The target is a putative NUDIX hydrolase from Nitrososphaeria, possibly a single domain of it: MKDKDHQLQPLNRVTAICNNSHNEILFLRIQEPEKRETLCLPGDLVRYGELIEETLRQSILRQTTLCVEPIDILGIYSNFDSLNGTHIIESVFVCIITNYPEKGLQLGSNQYVWMNREQIDENMTGINVFKIVKDYYSWRNQKSTYWNTKI

The starting binder is a nanobody, numbered sequentially along its chain like the target: QVQLQESGGGLVQAGGSLRLSCAASGTTRSINLAGWYRQAPGKEREFVATISRSGLTGYADSVKGRFTISRDNAKNTVYLQMNSLKPEDTAVYYCAVNLNSDRDPPLTFNYWGQGTQVTVSS

Here is the predicted structure of the unmutated complex.
């Protein structure tokens, strides 16, 4: 029989760029025990049998209380975390907020931060999330879907 | 200046249908994103439907399967087909758009219509 350890599979994540009326992007703060706080984009692992945009809508609502609608796909990103051995295929959507933020900003004061273009840097987000953010700002002018299949 | 002209509202019996239209005029810019919101008396304005420039649609759960948003880019016009109407659909319906721009504006609805009344009688 073949070695079952060769059956490691990439995870499928769906991720949102949520832009507000002040041209800011929503990030989640991630606290790790011995590390500086990092910023990540909201999203979740795709649930089996669910359309990826539905996973996105439901997960963002649960995580942030924001109602969002995907309006375009930004791109598909393939990333490998050598520390954890985790391979993630990430579908990133550009979203609008359909019920603007009075509801979303009232949950958990420290979990969320809105950041404008000038505030965002790689040290805060790490290289993979920063790449997505740079692609988003380029997308606003070109409207091209991005493909990043290199790890 | 940019004007949004809404039409097609009115009174209809439960189970009936209406088609709302919203035409953008006074601009050469195309619609990047369009949507419909509604507000019933004493309630907050709520999202109904959206359509992106690529044709991707989204709907509030309360209207899925009954309402269809569409657009005619040549006419810079957005439509909302409302079928199987219920008394709880009674509201003022607002058209909202985001127009393409050379500037880097927020991806949000920045032009709003005056609203058209939809009344569904039981």
């Amino acid at each position: 029989m073949k070695d079952k350890d060769h059956q490691l599979q990439p995870l499928n994540r769906v991720t949102a760029i949520c832009n507000n009326s002040h041209n800011e992007i929503l990030f989640l703060r991630i606290q790790e025990p011995e590390k500086r706080e990092t910023l990540c984009l909201p999203g979740d692992l795709v649930r089996y049998g669910e359309l990826i945009e539905e996973t996105l809508r439901q997960s963002i609502l649960r995580q942030t209380t924001l109602c969002v609608e995907p309006i375009d796909i930004l791109g598909i990103y393939s990333n490998f975390d050598s520390l954890n051995g985790t391979h993630i295929i990430e579908s990133v959507f550009v979203c609008i907020i359909t019920n603007y933020p009075e509801k979303g900003l009232q949950l958990g004061s420290n979990q969320y931060v809105w950041m404008n273009r000038e505030q965002i840097d790689e040290n805060m987000t790490g290289i993979n999330v920063f790449k997505i953010v740079k692609d988003y700002y380029s997308w606003r002018n070109q409207k091209s879907t991005y493909w990043n299949t290199k790890i | 200046q940019v004007q949004l002209q809404e039409s097609g509202g009115g009174l209809v019996q439960a189970g009936g249908s209406l088609r709302l239209s919203c035409a953008a005029s006074g601009t050469t810019r195309s619609i990047n994103l369009a949507g419909w919101y509604r507000q019933a008396p004493g309630k907050e304005r709520e999202f109904v439907a959206t359509i992106s420039r690529s044709g991707l649609t989204g709907y509030a759960d309360s209207v899925k399967g009954r309402f269809t948003i569409s657009r005619d880019n040549a006419k810079n016009t957005v439509y909302l087909q409302m079928n199987s109407l219920k008394p709880e659909d009674t509201a003022v319906y607002y058209c909202a758009v985001n127009l393409n721009s050379d500037r880097d504006p927020p991806l949000t609805f920045n032009y709003w219509g005056q609203g058209t009344q939809v009344t569904v009688s039981s």

All structures and binding effects here come from computation, and none has been measured. The site on the target combines strand residues (N19, N23, E69 to D72, I96), a helix bearing Y136, W139 and R140, and loop residues such as S21, T98 and K143. The binder's CDR2 lies along the E69 to D72 stretch, CDR1 meets I71 and I96, and CDR3 extends from N19 and S21 to the helix. Each mutant is built on the parent sequence, meaning the best design so far.

The first mutant is R53Y+S54E+L107V+F109I, and its predicted binding is far weaker than the parent's. It cannot be placed reliably on the target. In the parent, CDR2's R53 forms a salt bridge with target D72, while CDR3's L107 and F109 lie against target W139 and I96, respectively. Tyrosine cannot keep that salt bridge, but any of the replacements could contribute.

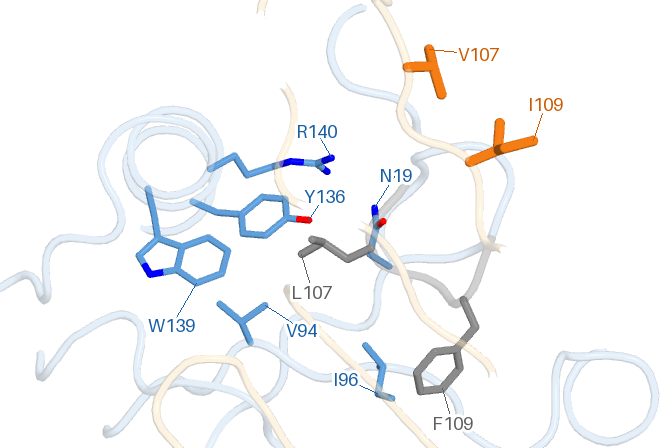
L107V and F109I laid onto the parent's pose near target N19, I96, Y136 and W139, with old side chains gray, new ones orange and target residues blue. Only one of the repeated predictions is pictured each time, with dashes for its possible hydrogen bonds; the description keeps to bonds found in a majority of the models.

With G58R, the binder is predicted to grip the target worse. This CDR2 glycine only grazes target R57 and E69, and the mutant has no dependable pose. Arginine could in principle pair with E69, but its bulk, or its charge beside R57, may get in the way.

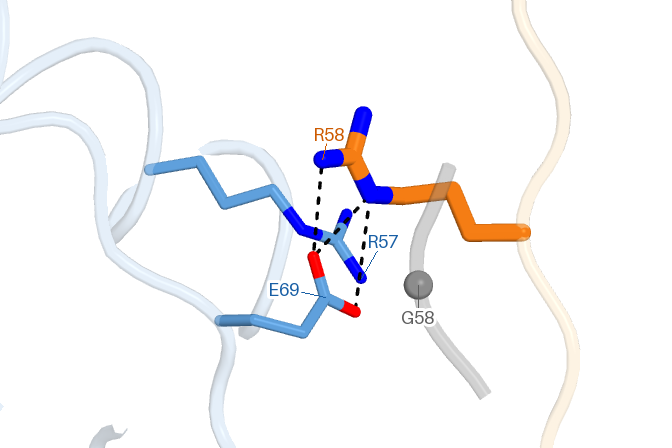
G58R with target R57 and E69.

Against the parent baseline, L107G raises predicted affinity. The CDR3 leucine rests against target N19, Y136 and W139, whereas glycine just brushes N19, I71, C95 and I96. Its neighbors take over: binder P105 now meets N19, and P106 meets Y136. Binder R53 also gains a hydrogen bond to the backbone of target K143. Removing a bulky side chain seems to let the loop settle, and L107G joins the parent sequence.

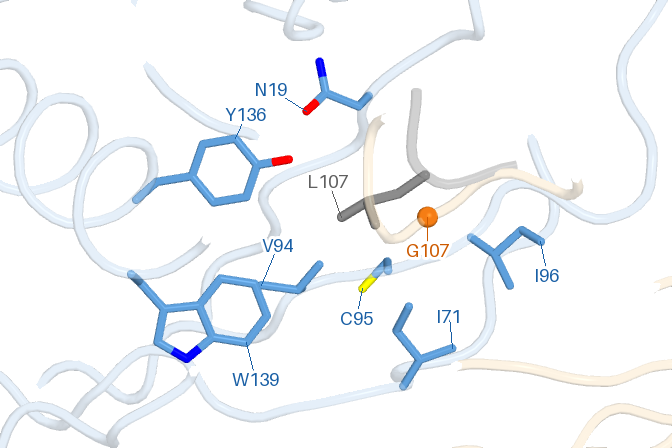
L107G among target N19, I71, I96, Y136 and W139.

When the binder is modified through R53W+T57L+T108N+F109V, its computed affinity falls sharply, and no trustworthy pose emerges. Tryptophan removes the charge that pairs with target D72, and valine offers target I96 less surface than phenylalanine does. Binder T108, which lies against target N20 and S21, changes too, as does the peripheral T57, so the cause stays unresolved.

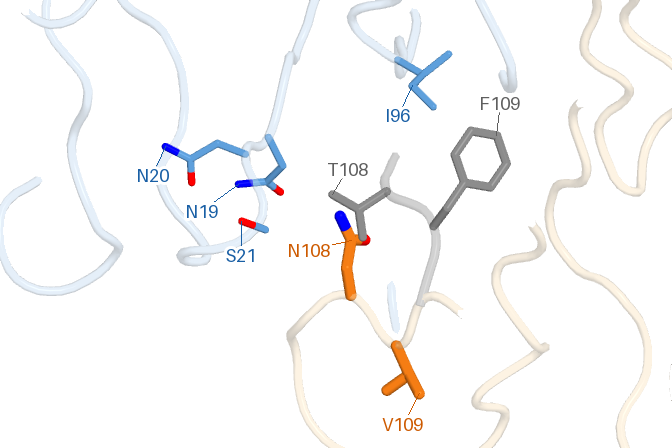
T108N and F109V laid onto the parent's pose near target N19, N20, S21 and I96.

Next comes S52Y, whose modelled binding is much weaker than the parent's. The CDR2 serine sits against target I71 and hydrogen-bonds to its backbone. Tyrosine keeps the contact but drops the bond. Binder P106 picks up I71, yet L33 loses it, L56 leaves target P70, and R53 loses its bond to the K143 backbone. The ring probably crowds a snug spot.

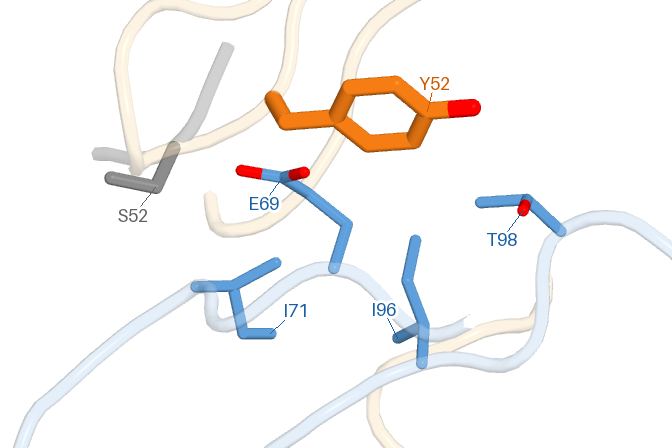
S52Y with target E69, I71, I96 and T98.

With L56A+Y59L+P105Y+F109W, the predicted grip is far worse. In CDR2, alanine largely gives up L56's contact with target P70 and I71, position 59 stays marginal, and T50 loses target E69. In CDR3, Y105 exchanges target N19 for R140, while W109 still meets I96. The thinner CDR2 contact is a plausible cause, though it cannot be separated from the CDR3 changes.

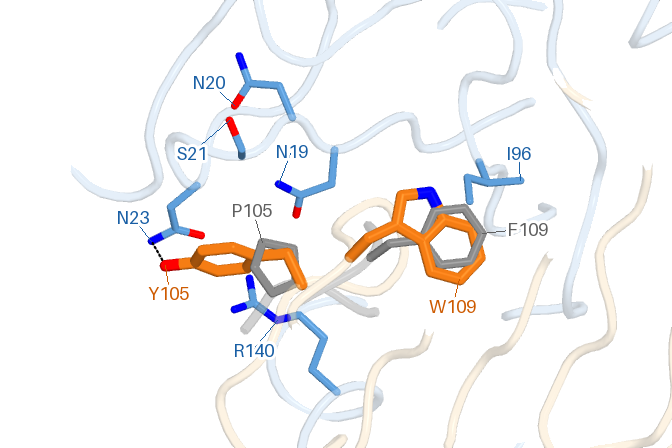
P105Y and F109W near target N19, N23, I96 and R140.

Relative to the parent, R103Y keeps predicted affinity at baseline and is not retained. The CDR3 arginine only skims target R140, and tyrosine skims N23 and R140. Neither side chain engages firmly, which may be why exchanging a charge for a ring matters so little.

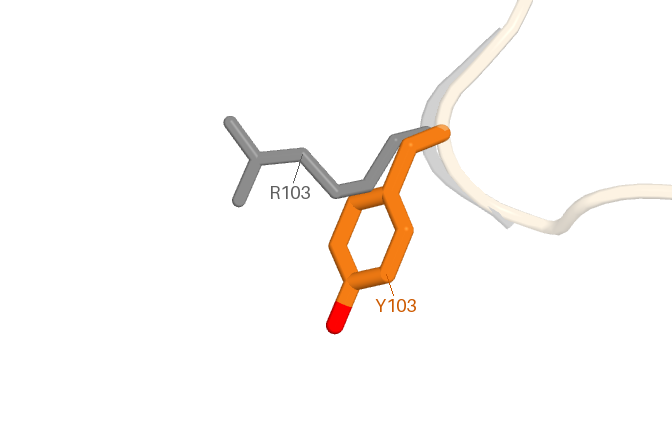
R103Y, with no target residue close enough to be drawn.

Through N32Y, the binder's expected affinity rises. The CDR1 asparagine hardly reaches target K143. Tyrosine lies against that lysine and hydrogen-bonds to target D72. The chemistry suits the spot, since a ring can cover lysine's hydrocarbon stem while a hydroxyl meets the carboxylate. N32Y is carried forward.

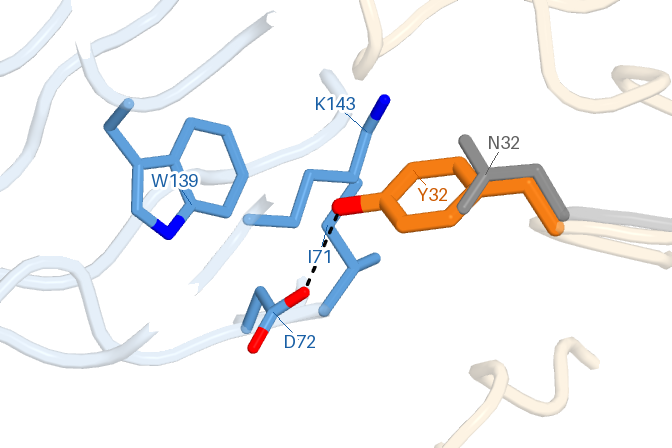
N32Y with target I71, D72, W139 and K143.

For D102N, predicted binding is on par with that of the parent, which stays unchanged. The CDR3 aspartate has only a glancing contact with target R140 and N141, and asparagine has no lasting one. The negative charge apparently contributes little from this distance.

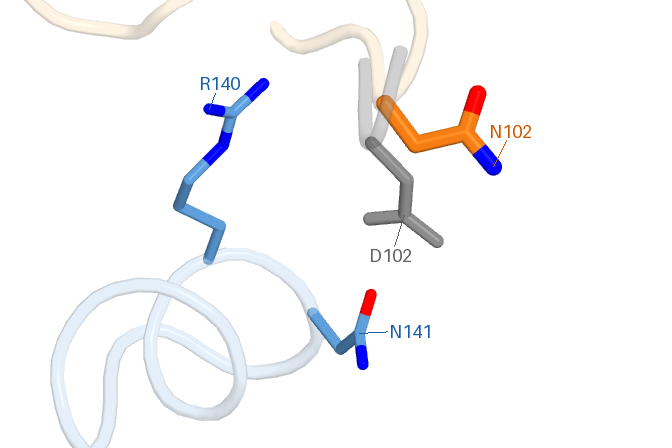
D102N with target R140 and N141.

With Y32F+R53S+G58A+P105G, the binder is modelled to hold the target far less well. F32 lies against target W139 and K143 but has no hydroxyl for D72, and S53 loses the arginine's hold on both D72 and K143. A58 meets target E69 while binder F47 and T50 lose it. G105 loosens CDR3's contact with target N19, S21 and N23, although binder D104 gains a backbone hydrogen bond to R140. Abandoning D72 may be costly, but this mutant does not isolate that effect.

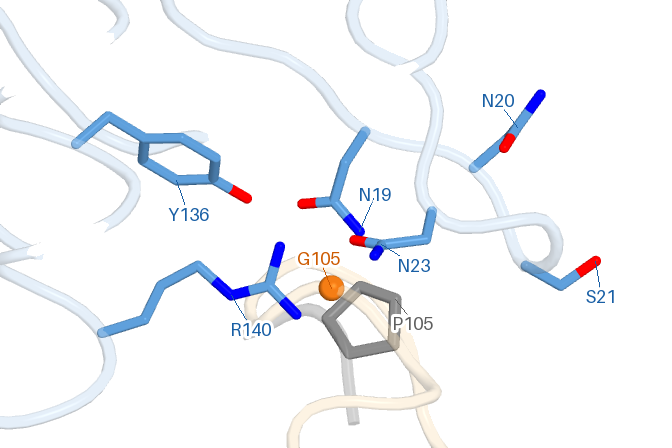
P105G near target N19, S21, N23, Y136 and R140.

Compared with the parent, S52N lowers predicted affinity. Asparagine preserves both the contact with target I71 and the hydrogen bond to its backbone. The losses lie elsewhere: binder L33 leaves target I96, L56 leaves P70, and G107 loses the backbone hydrogen bond it makes to N19 in the parent. Together with S52Y, this suggests that even modest extra bulk here shifts the surrounding loops.

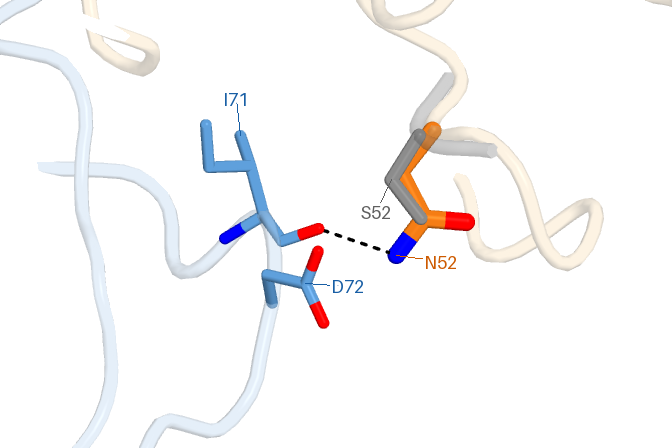
S52N with target I71 and D72.

With the replacement G58D, computed affinity drops steeply. Aspartate forms a salt bridge with target R57, but it also presses against the like-charged E69. Binder T50 loses E69, L33 loses I96, and G107 loses its bond to N19. Since both charges fare worse than glycine, the likely lesson is that a side chain is hard to accommodate beside this oppositely charged pair.

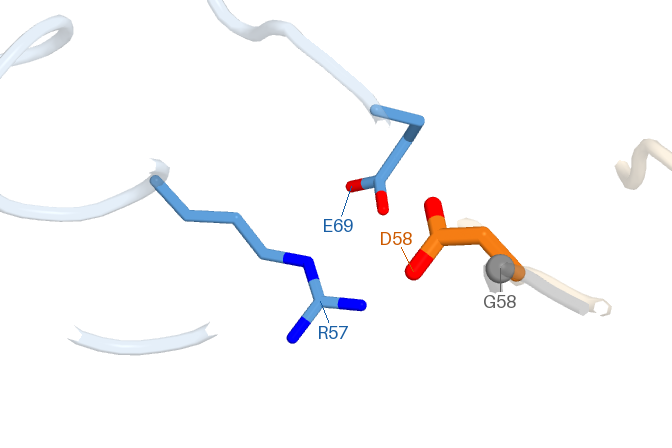
G58D with target R57 and E69.

The Y32H+D102G+P106R+G107A mutant has far weaker predicted binding than the parent, and its placement is too uncertain to read contacts from. It alters Y32's link to target D72 and replaces P106, which nestles among target V94, Y136, W139 and R140. Arginine seems ill suited to a largely hydrophobic patch that already holds a positive charge, though the other replacements may share responsibility.

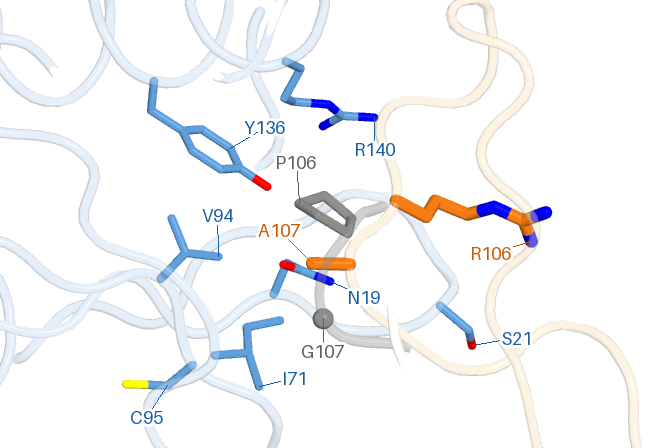
P106R and G107A laid onto the parent's pose near target N19, V94, Y136 and R140.

With Y32M+T50R+S52Y+R53E, the expected grip is much poorer, again without a reliable pose. Methionine lacks the hydroxyl that bonds to target D72, and glutamate would face that aspartate with a like charge. T50R adds bulk beside target E69, and S52Y was already unfavorable alone on an earlier parent. Their separate shares are unknown.

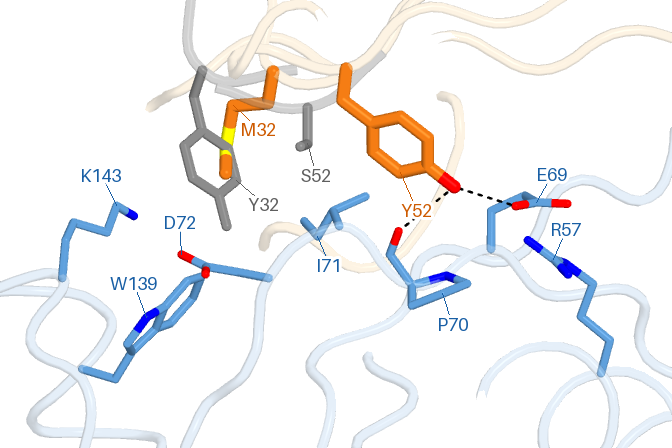
S52Y and Y32M near target E69, I71, D72 and K143.

Taking the parent as baseline, L33V+R103D+G107A+T108V raises predicted affinity. V33 keeps target I71 but releases I96, which A107 now touches, while the backbone bond from position 107 to N19 disappears. V108 retains target S21, and D103 makes no steady contact. Binder P106 leaves target V94 and Y136, but the framework gains: Y37 lies against target T98 and Y100, and R45 against Y100. The binder may be reseating toward that loop. No single replacement can be credited, and all are carried forward.

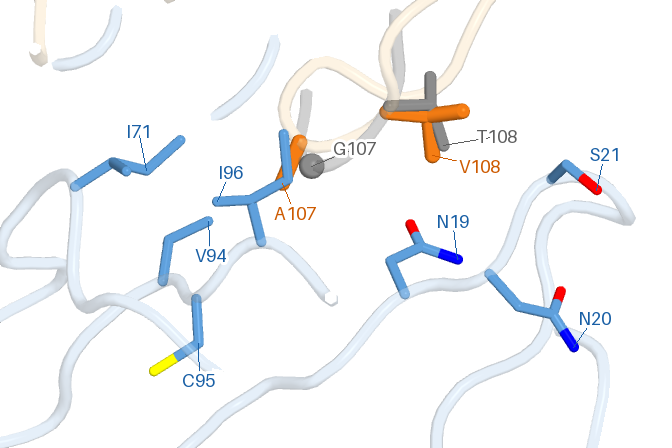
G107A and T108V near target N19, N20, S21 and I96.

Under Y32D, modelled affinity holds about steady, and the parent keeps its tyrosine. Aspartate trades the ring's contacts with target I71 and K143, and its hydrogen bond to D72, for a salt bridge with K143. Binder R53 loses its bond to the K143 backbone and sits near that lysine's like charge. The gains and losses appear to cancel.

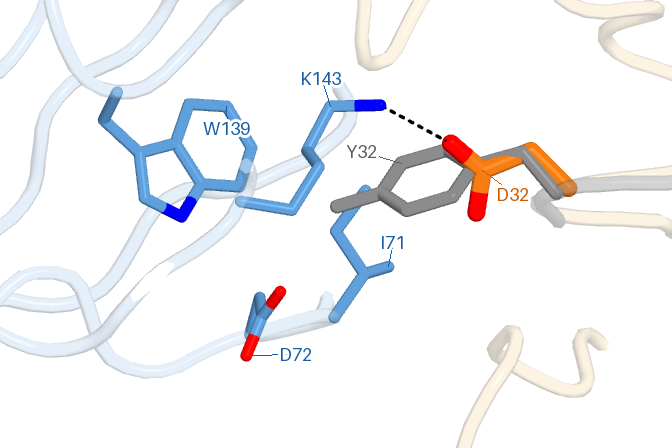
Y32D with target I71, D72, W139 and K143.

The best design is N32Y+L33V+R103D+L107A+T108V relative to the start. It has a confidently modelled interface and is predicted to bind far better than the starting nanobody: QVQLQESGGGLVQAGGSLRLSCAASGTTRSIYVAGWYRQAPGKEREFVATISRSGLTGYADSVKGRFTISRDNAKNTVYLQMNSLKPEDTAVYYCAVNLNSDDDPPAVFNYWGQGTQVTVSS

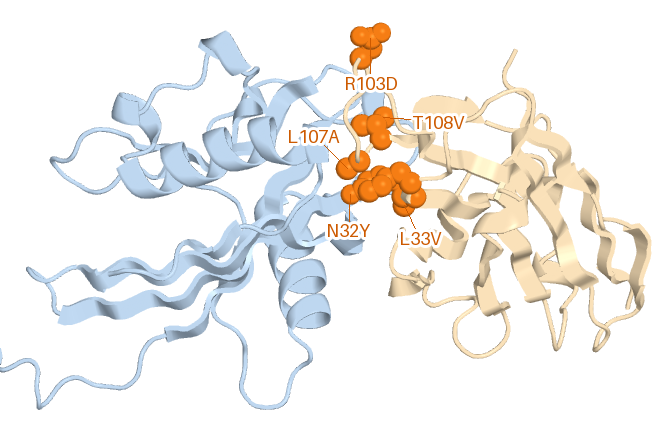
The final complex, with the target pale blue, the binder pale orange and side chains that differ from the start as orange spheres.

The predictions favor a binder that engages target D72 and K143 together. Tyrosine at binder position 32 does this, and aspartate does about as well through K143 alone. Arginine at 53 is worth keeping for its salt bridge, although it was only ever replaced alongside other residues. Position 52 favors a small serine against target I71, and 58 favors glycine beside target R57 and E69. Position 107 favors something small, glycine or, in the final combination, alanine, over the original leucine.

Hydrophobic contacts complete the modelled interface: binder V33 on target I71, L56 on P70, P106 on W139, V108 on S21 and F109 on I96. The framework adds Y37, R45, F47 and W112 around target T98 and Y100. Positions 102 and 103 appear tolerant. The predictions argue against extra bulk at 52, either charge at 58, and combinations that strip away the binder's links to target D72.